A binder for the IclR-ED domain-containing protein from Sphingomonadales has to cover a chemically mixed site, where charged and polar side chains on helices and loops surround hydrophobic ones on strands. Burying nonpolar surface is generally favorable, but polar groups stripped of water need new partners.

Target sequence: MIAQPFLRQLALDVDETVDLSMLKGSTALFVEHIAGSHRLAALSAVGTEFPLHSTANGKALLACVSAERQIELLVQPLRADTSRTITDLSALQTQLRQIARSGLAFDLEEHTDGVCAIGTAFLDSLGRAYSISIPVPRQRFDQKCVALEAPLLACRDRLIATIHGSLPTKA

Starting minibinder, 63 residues: MTEEEKEVIREYARHPQLKLHILYPIRRYAKNPEDAEEAYRAYKEVTGEDFPMPVEDFKKELQ

Backbone model:
Amino acid sequence: MIAQPFLRQLALDVDETVDLSMLKGSTALFVEHIAGSHRLAALSAVGTEFPLHSTANGKALLACVSAERQIELLVQPLRADTSRTITDLSALQTQLRQIARSGLAFDLEEHTDGVCAIGTAFLDSLGRAYSISIPVPRQRFDQKCVALEAPLLACRDRLIATIHGSLPTKA
Amino acid sequence: MTEEEKEVIREYARHPQLKLHILYPIRRYAKNPEDAEEAYRAYKEVTGEDFPMPVEDFKKELQ
Repeated sequence: MIAQPFLRQLALDVDETVDLSMLKGSTALFVEHIAGSHRLAALSAVGTEFPLHSTANGKALLACVSAERQIELLVQPLRADTSRTITDLSALQTQLRQIARSGLAFDLEEHTDGVCAIGTAFLDSLGRAYSISIPVPRQRFDQKCVALEAPLLACRDRLIATIHGSLPTKA
Repeated sequence: MTEEEKEVIREYARHPQLKLHILYPIRRYAKNPEDAEEAYRAYKEVTGEDFPMPVEDFKKELQ
């Protein structure tokens, strides 16, 4: 897959696992997994499907679609995967608007206790949504989180440029 | 900080499920000591409480 070299470089640069997901129906489907020097206990095998509302990759994907599409994809009631899961649709859509502006989504122990993640999304040449995400244990996430943002966004921007043949000069 | 950024902090502080995650917008938007003071005021204005992390500790991280 064309994304692999960029994902490998990101994983090397940040020394964390890097995952690629795509929007499939109402889930985030894992399509690439680049292990860093650490392995998460909950192995995220390629082909695993994750909820959209409680994962960084899922929320990044949701921020790529319209508010109306978000309502269609977010089948209620939203499951409380942890005590930190956002299950109120209005609260979630507030966060999704912010994600759409920043390009960054966070999972702050919302899917799995002890695990956080940061993610971003992009569209391929056919308009399909993908998400790049970095899962990190809670114990090191607070210290590492800010340092992950720029490399993650740079990886996304390089992928967009490669997929679409050139960087946009202006909107 | 812009008014839009302060409103994000207020939105997180206002809703119980977002409030659990309030450090995210504070760390994202408060880029200098003056921003930190503004963010902490926005939190206190909505919640009526001081933020658990002292602002002076947060300011040290901005260096």

All structures and outcomes here are computed from a model's assessment of the interface, not measured. Each round edits the baseline, the best design so far, and is compared with it. Edited positions always belong to the binder.

## Round 1: V8Y+H21D

V8, in the binder's first helix, rests against target Q98. H21, in the second, contacts target R84, I86, L108 and E110 and hydrogen-bonds to the R84 backbone. The pair comes out behind in the prediction and is dropped.

Y8 still meets Q98. D21 forms a salt bridge with R84 but sits near the negative E110. Repulsion there may contribute, although the two edits cannot be separated.

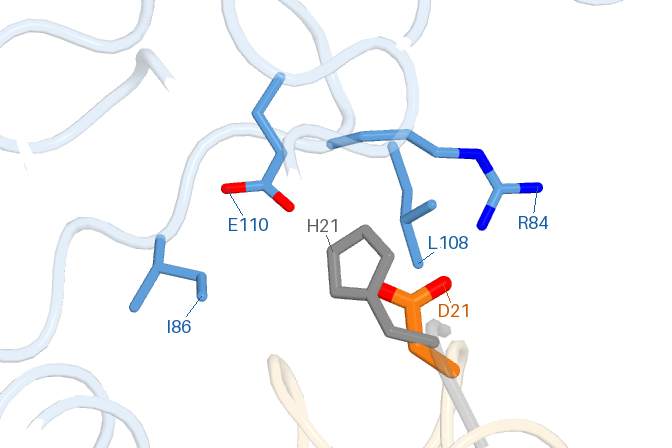
H21D beside target R84, I86, L108 and E110, with the old side chain gray, the new one orange and target residues blue. Only one of the repeated predictions is pictured each time, with dashes for its possible hydrogen bonds; the discussion ignores those that don't recur across predictions.

## Round 2: V8D

The valine against target Q98 now becomes aspartate. This design comes out ahead in the prediction and becomes the baseline.

D8 forms a salt bridge with target R101, which probably explains the gain: valine offers nothing to a nearby positive charge. Contacts also shift elsewhere, with binder Y12 trading its hydrogen bond to target Q95 for packing against T94 and Q95.

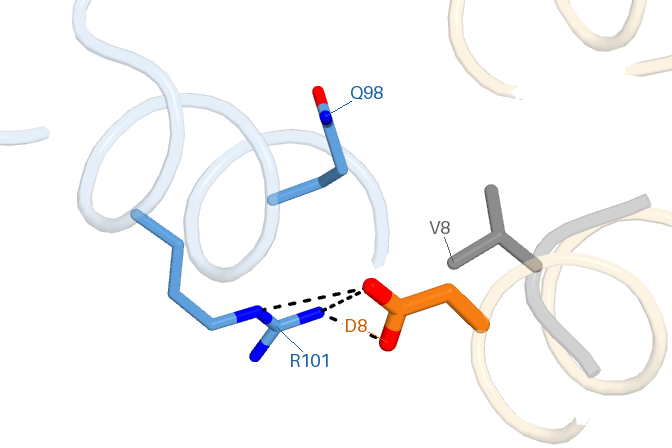
V8D with target Q98 and R101.

## Round 3: Y12K

Y12, in the first helix, lies across T94, Q95 and Q98 on a target helix. With lysine, the design falls far behind in the prediction, so tyrosine stays.

K12 touches and hydrogen-bonds to Q98 but leaves the other two. A flexible, charged chain seems a poor substitute for a broad ring, even though binder D8 and E11 also gain hydrogen bonds to Q98.

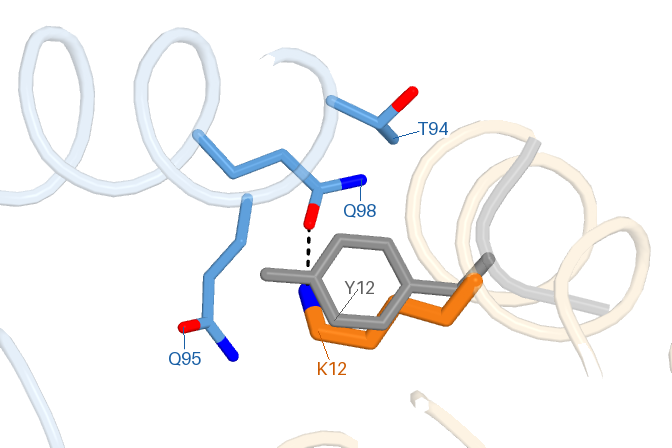
Y12K with target T94, Q95 and Q98.

## Round 4: F58L

F58, in the fourth helix, has no lasting contact with the target. The prediction comes out about level, and the baseline is unchanged. Leucine makes no consistent contact either, as fits a position outside the interface.

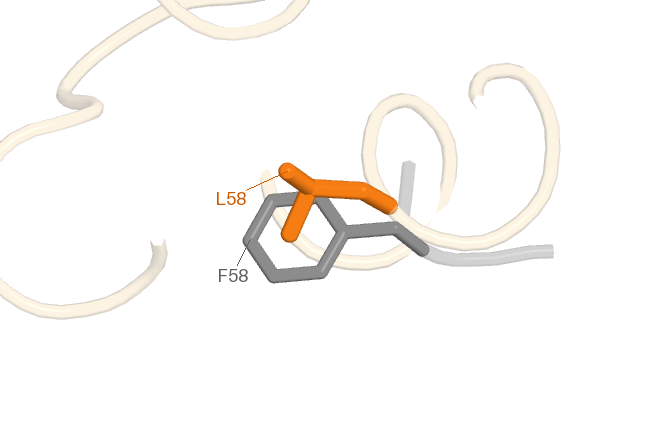
F58L, with no target residue near enough to draw.

## Round 5: P25L

P25, in the second helix, only grazes target Q98. Leucine comes out far ahead in the prediction and is carried forward.

L25 settles against Q98, while binder L20 reaches target L108 and binder Y24 hydrogen-bonds to target D142. The longer side chain may fill a gap. Replacing proline also restores a backbone NH, which could help the helix position its other side chains.

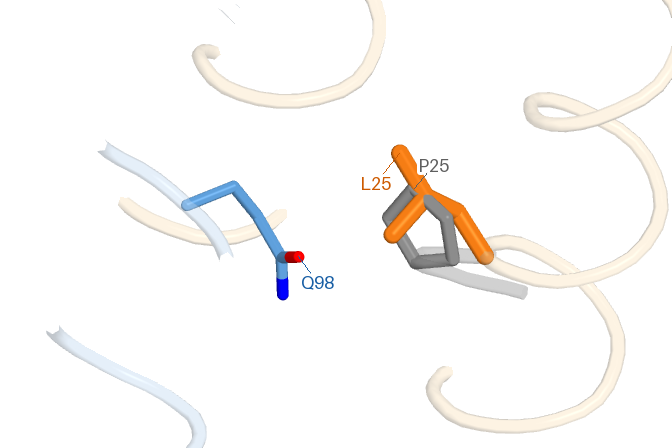
P25L with target Q98.

## Round 6: K19L+R28M

Both positions lie in the second helix. K19 has no regular target partner, while R28 leans on target L104 and E149. Together the edits come out ahead in the prediction, and both join the baseline.

M28 keeps those contacts and adds target S102 and F106, whereas L19 still lacks a partner. Flexible, nonpolar methionine plausibly suits this partly hydrophobic patch, but neither edit is tested alone, so neither can take the credit.

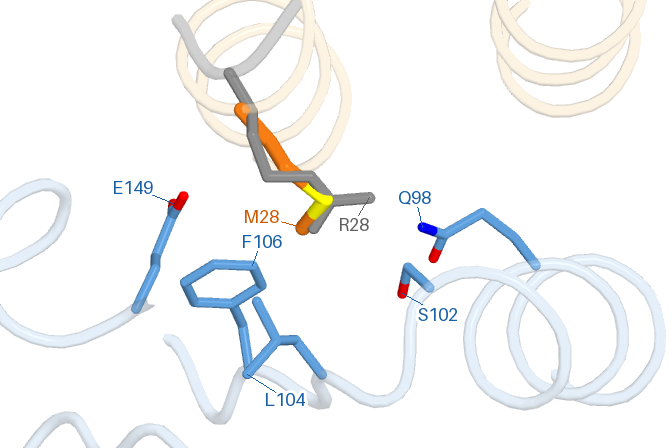
R28M with target Q98, S102, L104, F106 and E149.

## Round 7: E4R

E4, early in the first helix, lies against target R101. Reversing its charge leaves the prediction about even, and the edit is not kept.

R4 still touches R101, bringing like charges together. Meanwhile binder E11 gains a salt bridge to R101, which may offset any repulsion.

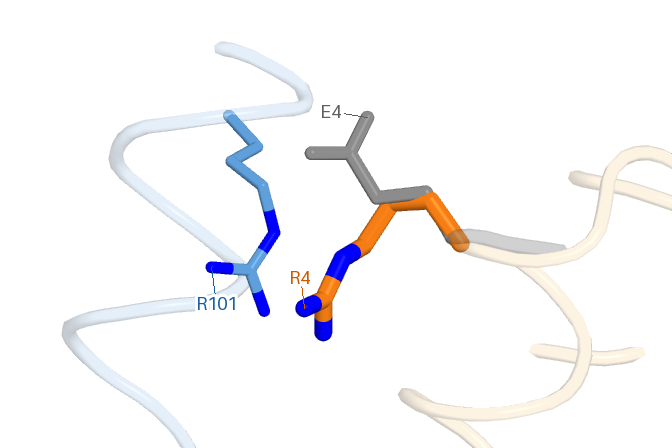
E4R with target R101.

## Round 8: D8I+Y12M

D8 touches target Q98 and pairs with R101. Y12 covers target T94, Q95 and Q98, hydrogen-bonding to the last. In the prediction this variant comes out behind, and the baseline stands.

I8 contacts Q98 and R101 but cannot form a salt bridge, and M12 reaches only Q98. Either loss could matter, as could binder M28 moving off target S102 and L104.

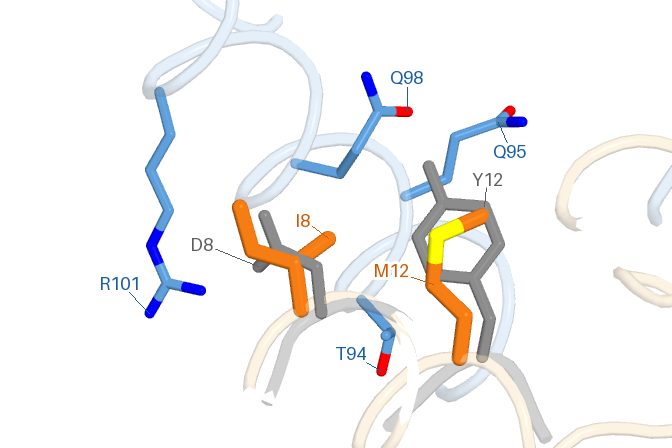
D8I+Y12M with target T94, Q95, Q98 and R101.

## Round 9: Y29V

Y29, in the second helix, hydrogen-bonds to target Q98. Valine comes out roughly level in the prediction, so Y29 remains.

V29 has no persistent target contact. The lost bond appears dispensable, perhaps because other binder residues already engage Q98.

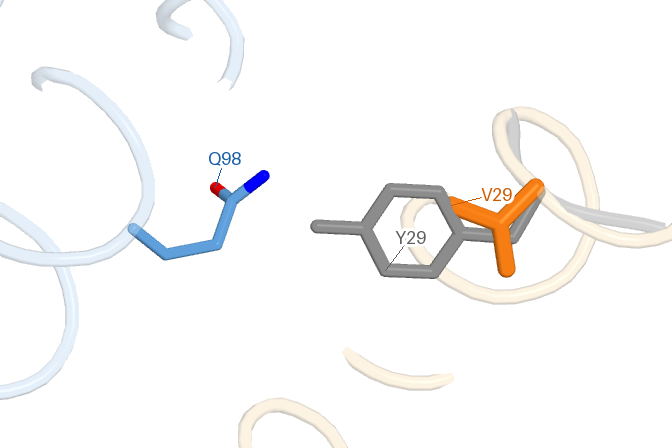
Y29V with target Q98.

## Round 10: E11Q

E11, in the first helix, just brushes target T94 and R97. Removing its charge makes little difference to the prediction, and the baseline holds. Q11 only skims T94, suggesting that this position contributes little in either form.

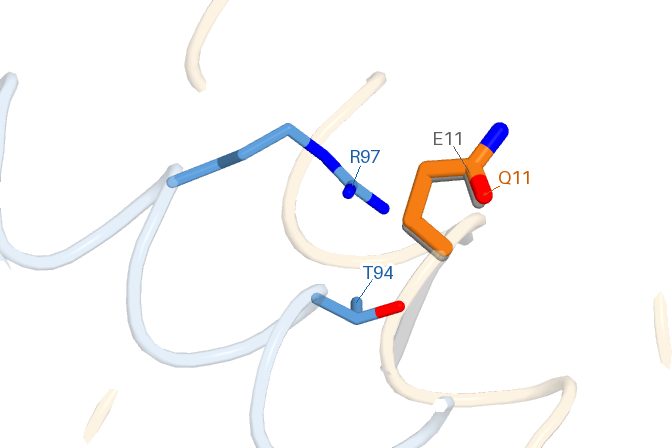
E11Q with target T94 and R97.

## Round 11: H21W+Y24D

Both second-helix rings lie on target F106 and L108. H21 also hydrogen-bonds to target Q95 and E110, while Y24 contacts target F141 and C145 and hydrogen-bonds to R138 and D142. The pair comes out far behind in the prediction and is discarded.

The model cannot place this variant reliably, so its contacts are unknown. Tryptophan may crowd the site, and aspartate would put charge on hydrophobic surface, but these are conjectures about edits made together.

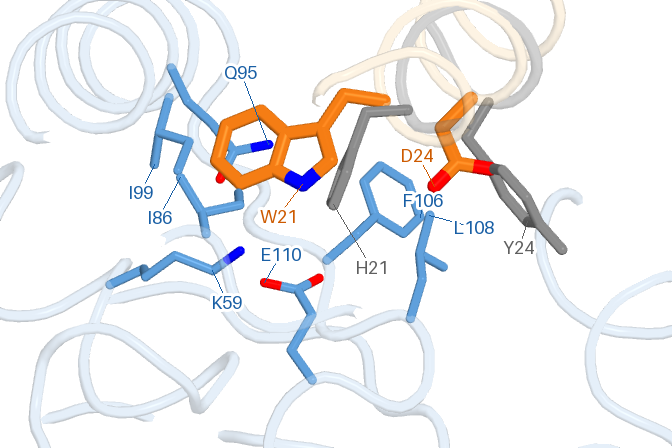
H21W+Y24D laid onto the baseline's pose, with target residues including Q95, F106, L108 and E110.

## Round 12: Y12L

Leucine replaces the tyrosine spanning target T94, Q95 and Q98. It comes out behind in the prediction, and Y12 is retained.

L12 touches only Q98, without a hydrogen bond. Lysine, methionine and leucine all lose T94 and Q95, which suggests that the ring's reach and shape matter more than hydrophobicity alone.

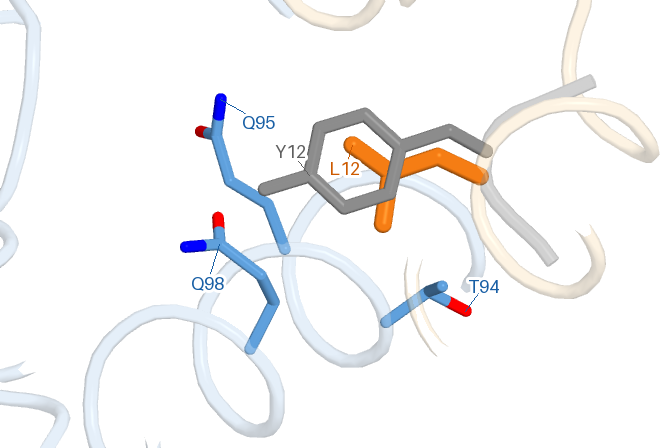
Y12L with target T94, Q95 and Q98.

## Round 13: E4M

The glutamate resting on target R101 becomes methionine. The design comes out neither clearly ahead nor behind in the prediction, so E4 stays.

M4 keeps the contact. Negative, positive and neutral side chains fare alike here, so charge seems unimportant at this position.

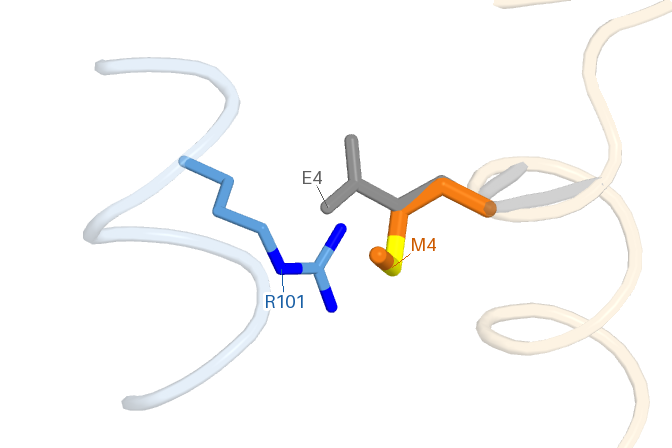
E4M with target R101.

## Round 14: D8Q+L25E

D8 and L25 both press against target Q98, and D8 also pairs with target R101. These edits put the design far behind in the prediction, and neither is kept.

Q8 holds on to Q98 without the salt bridge, and E25 has no stable target contact. The variant removes interactions gained in rounds 2 and 5, a likely reason for the drop, though each edit's share is unknown.

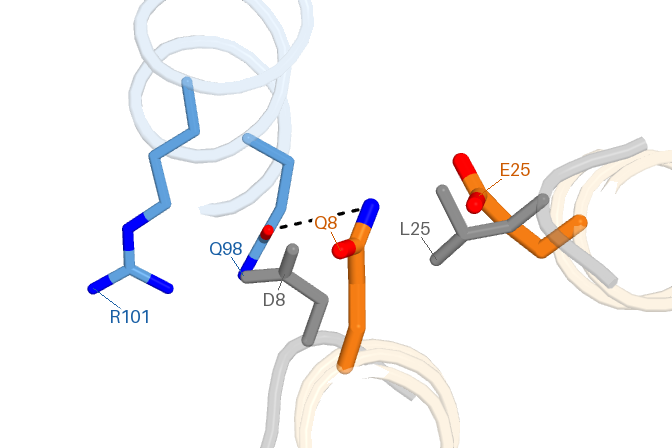
D8Q+L25E with target Q98 and R101.

## Round 15: L18Y

L18, in the loop between the first two helices, nestles among target I86, A91, T94 and Q95. Tyrosine comes out far behind in the prediction, leaving the baseline as it is.

Y18 keeps I86 and A91 and hydrogen-bonds to the backbone of target T87, but loses T94 and Q95. Binder Y12 shifts from target Q98 toward I86 and A91. The larger ring apparently disrupts neighboring packing, at a cost that new hydrogen bonds do not repay.

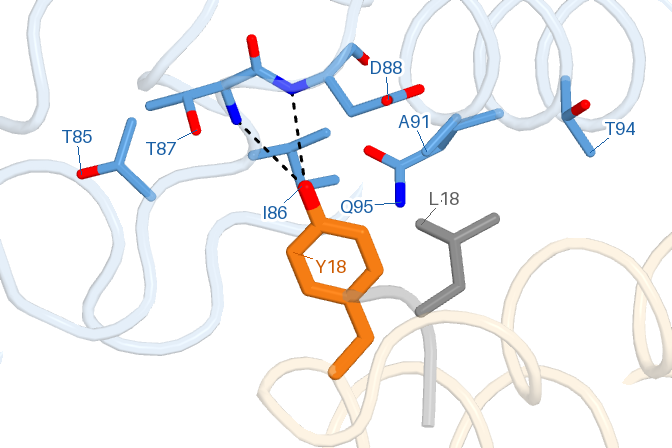
L18Y with target residues including I86, T87, A91, T94 and Q95.

## Round 16: D8K

Lysine replaces the aspartate that touches target Q98 and pairs with R101. The prediction puts this variant far behind, so D8 stays.

No dependable arrangement of the complex emerges, leaving no new contacts to interpret. Exchanging attraction to R101 for repulsion is a reasonable inference, consistent with the gain from V8D.

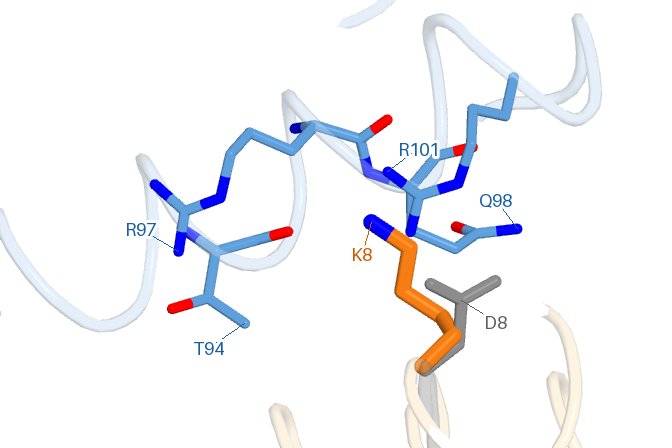
D8K laid onto the baseline's pose, with target T94, R97, Q98 and R101.

## The resulting design

The best design carries V8D+K19L+P25L+R28M. It comes out far ahead of the start in the prediction, and its interface is modelled with confidence.

Final sequence: MTEEEKEDIREYARHPQLLLHILYLIRMYAKNPEDAEEAYRAYKEVTGEDFPMPVEDFKKELQ

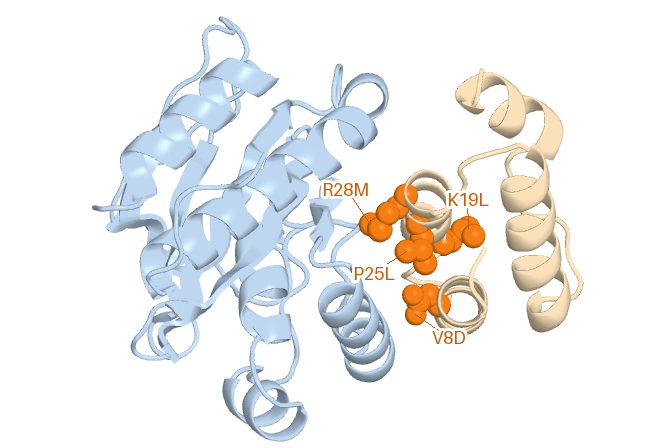
The whole final complex, with the target pale blue, the binder pale orange and side chains that differ from the start as orange spheres.

Along the target helix bearing T94, Q95, Q98 and R101, the predictions favor a binder with aspartate at 8 for the salt bridge, tyrosine at 12 for broad coverage, and leucine at 25 against Q98. In the binder's loop, they favor leucine at 18 beside target I86 and A91. Binder H15 and Q17 add hydrogen bonds nearby, though neither is tested by an edit.

Around target F106 and L108, the favored design uses rings that both pack and hydrogen-bond, H21 and Y24, along with nonpolar M28. The evidence for these comes only from paired edits. Binder positions 4, 11, 29 and 58 tolerate the substitutions tried.

The predictions argue against positive charge at 8, loss of the ring at 12, a bulky ring at 18 and proline at 25. Less certainly, because each comes with another edit, they also disfavor acidic side chains at 21, 24 and 25.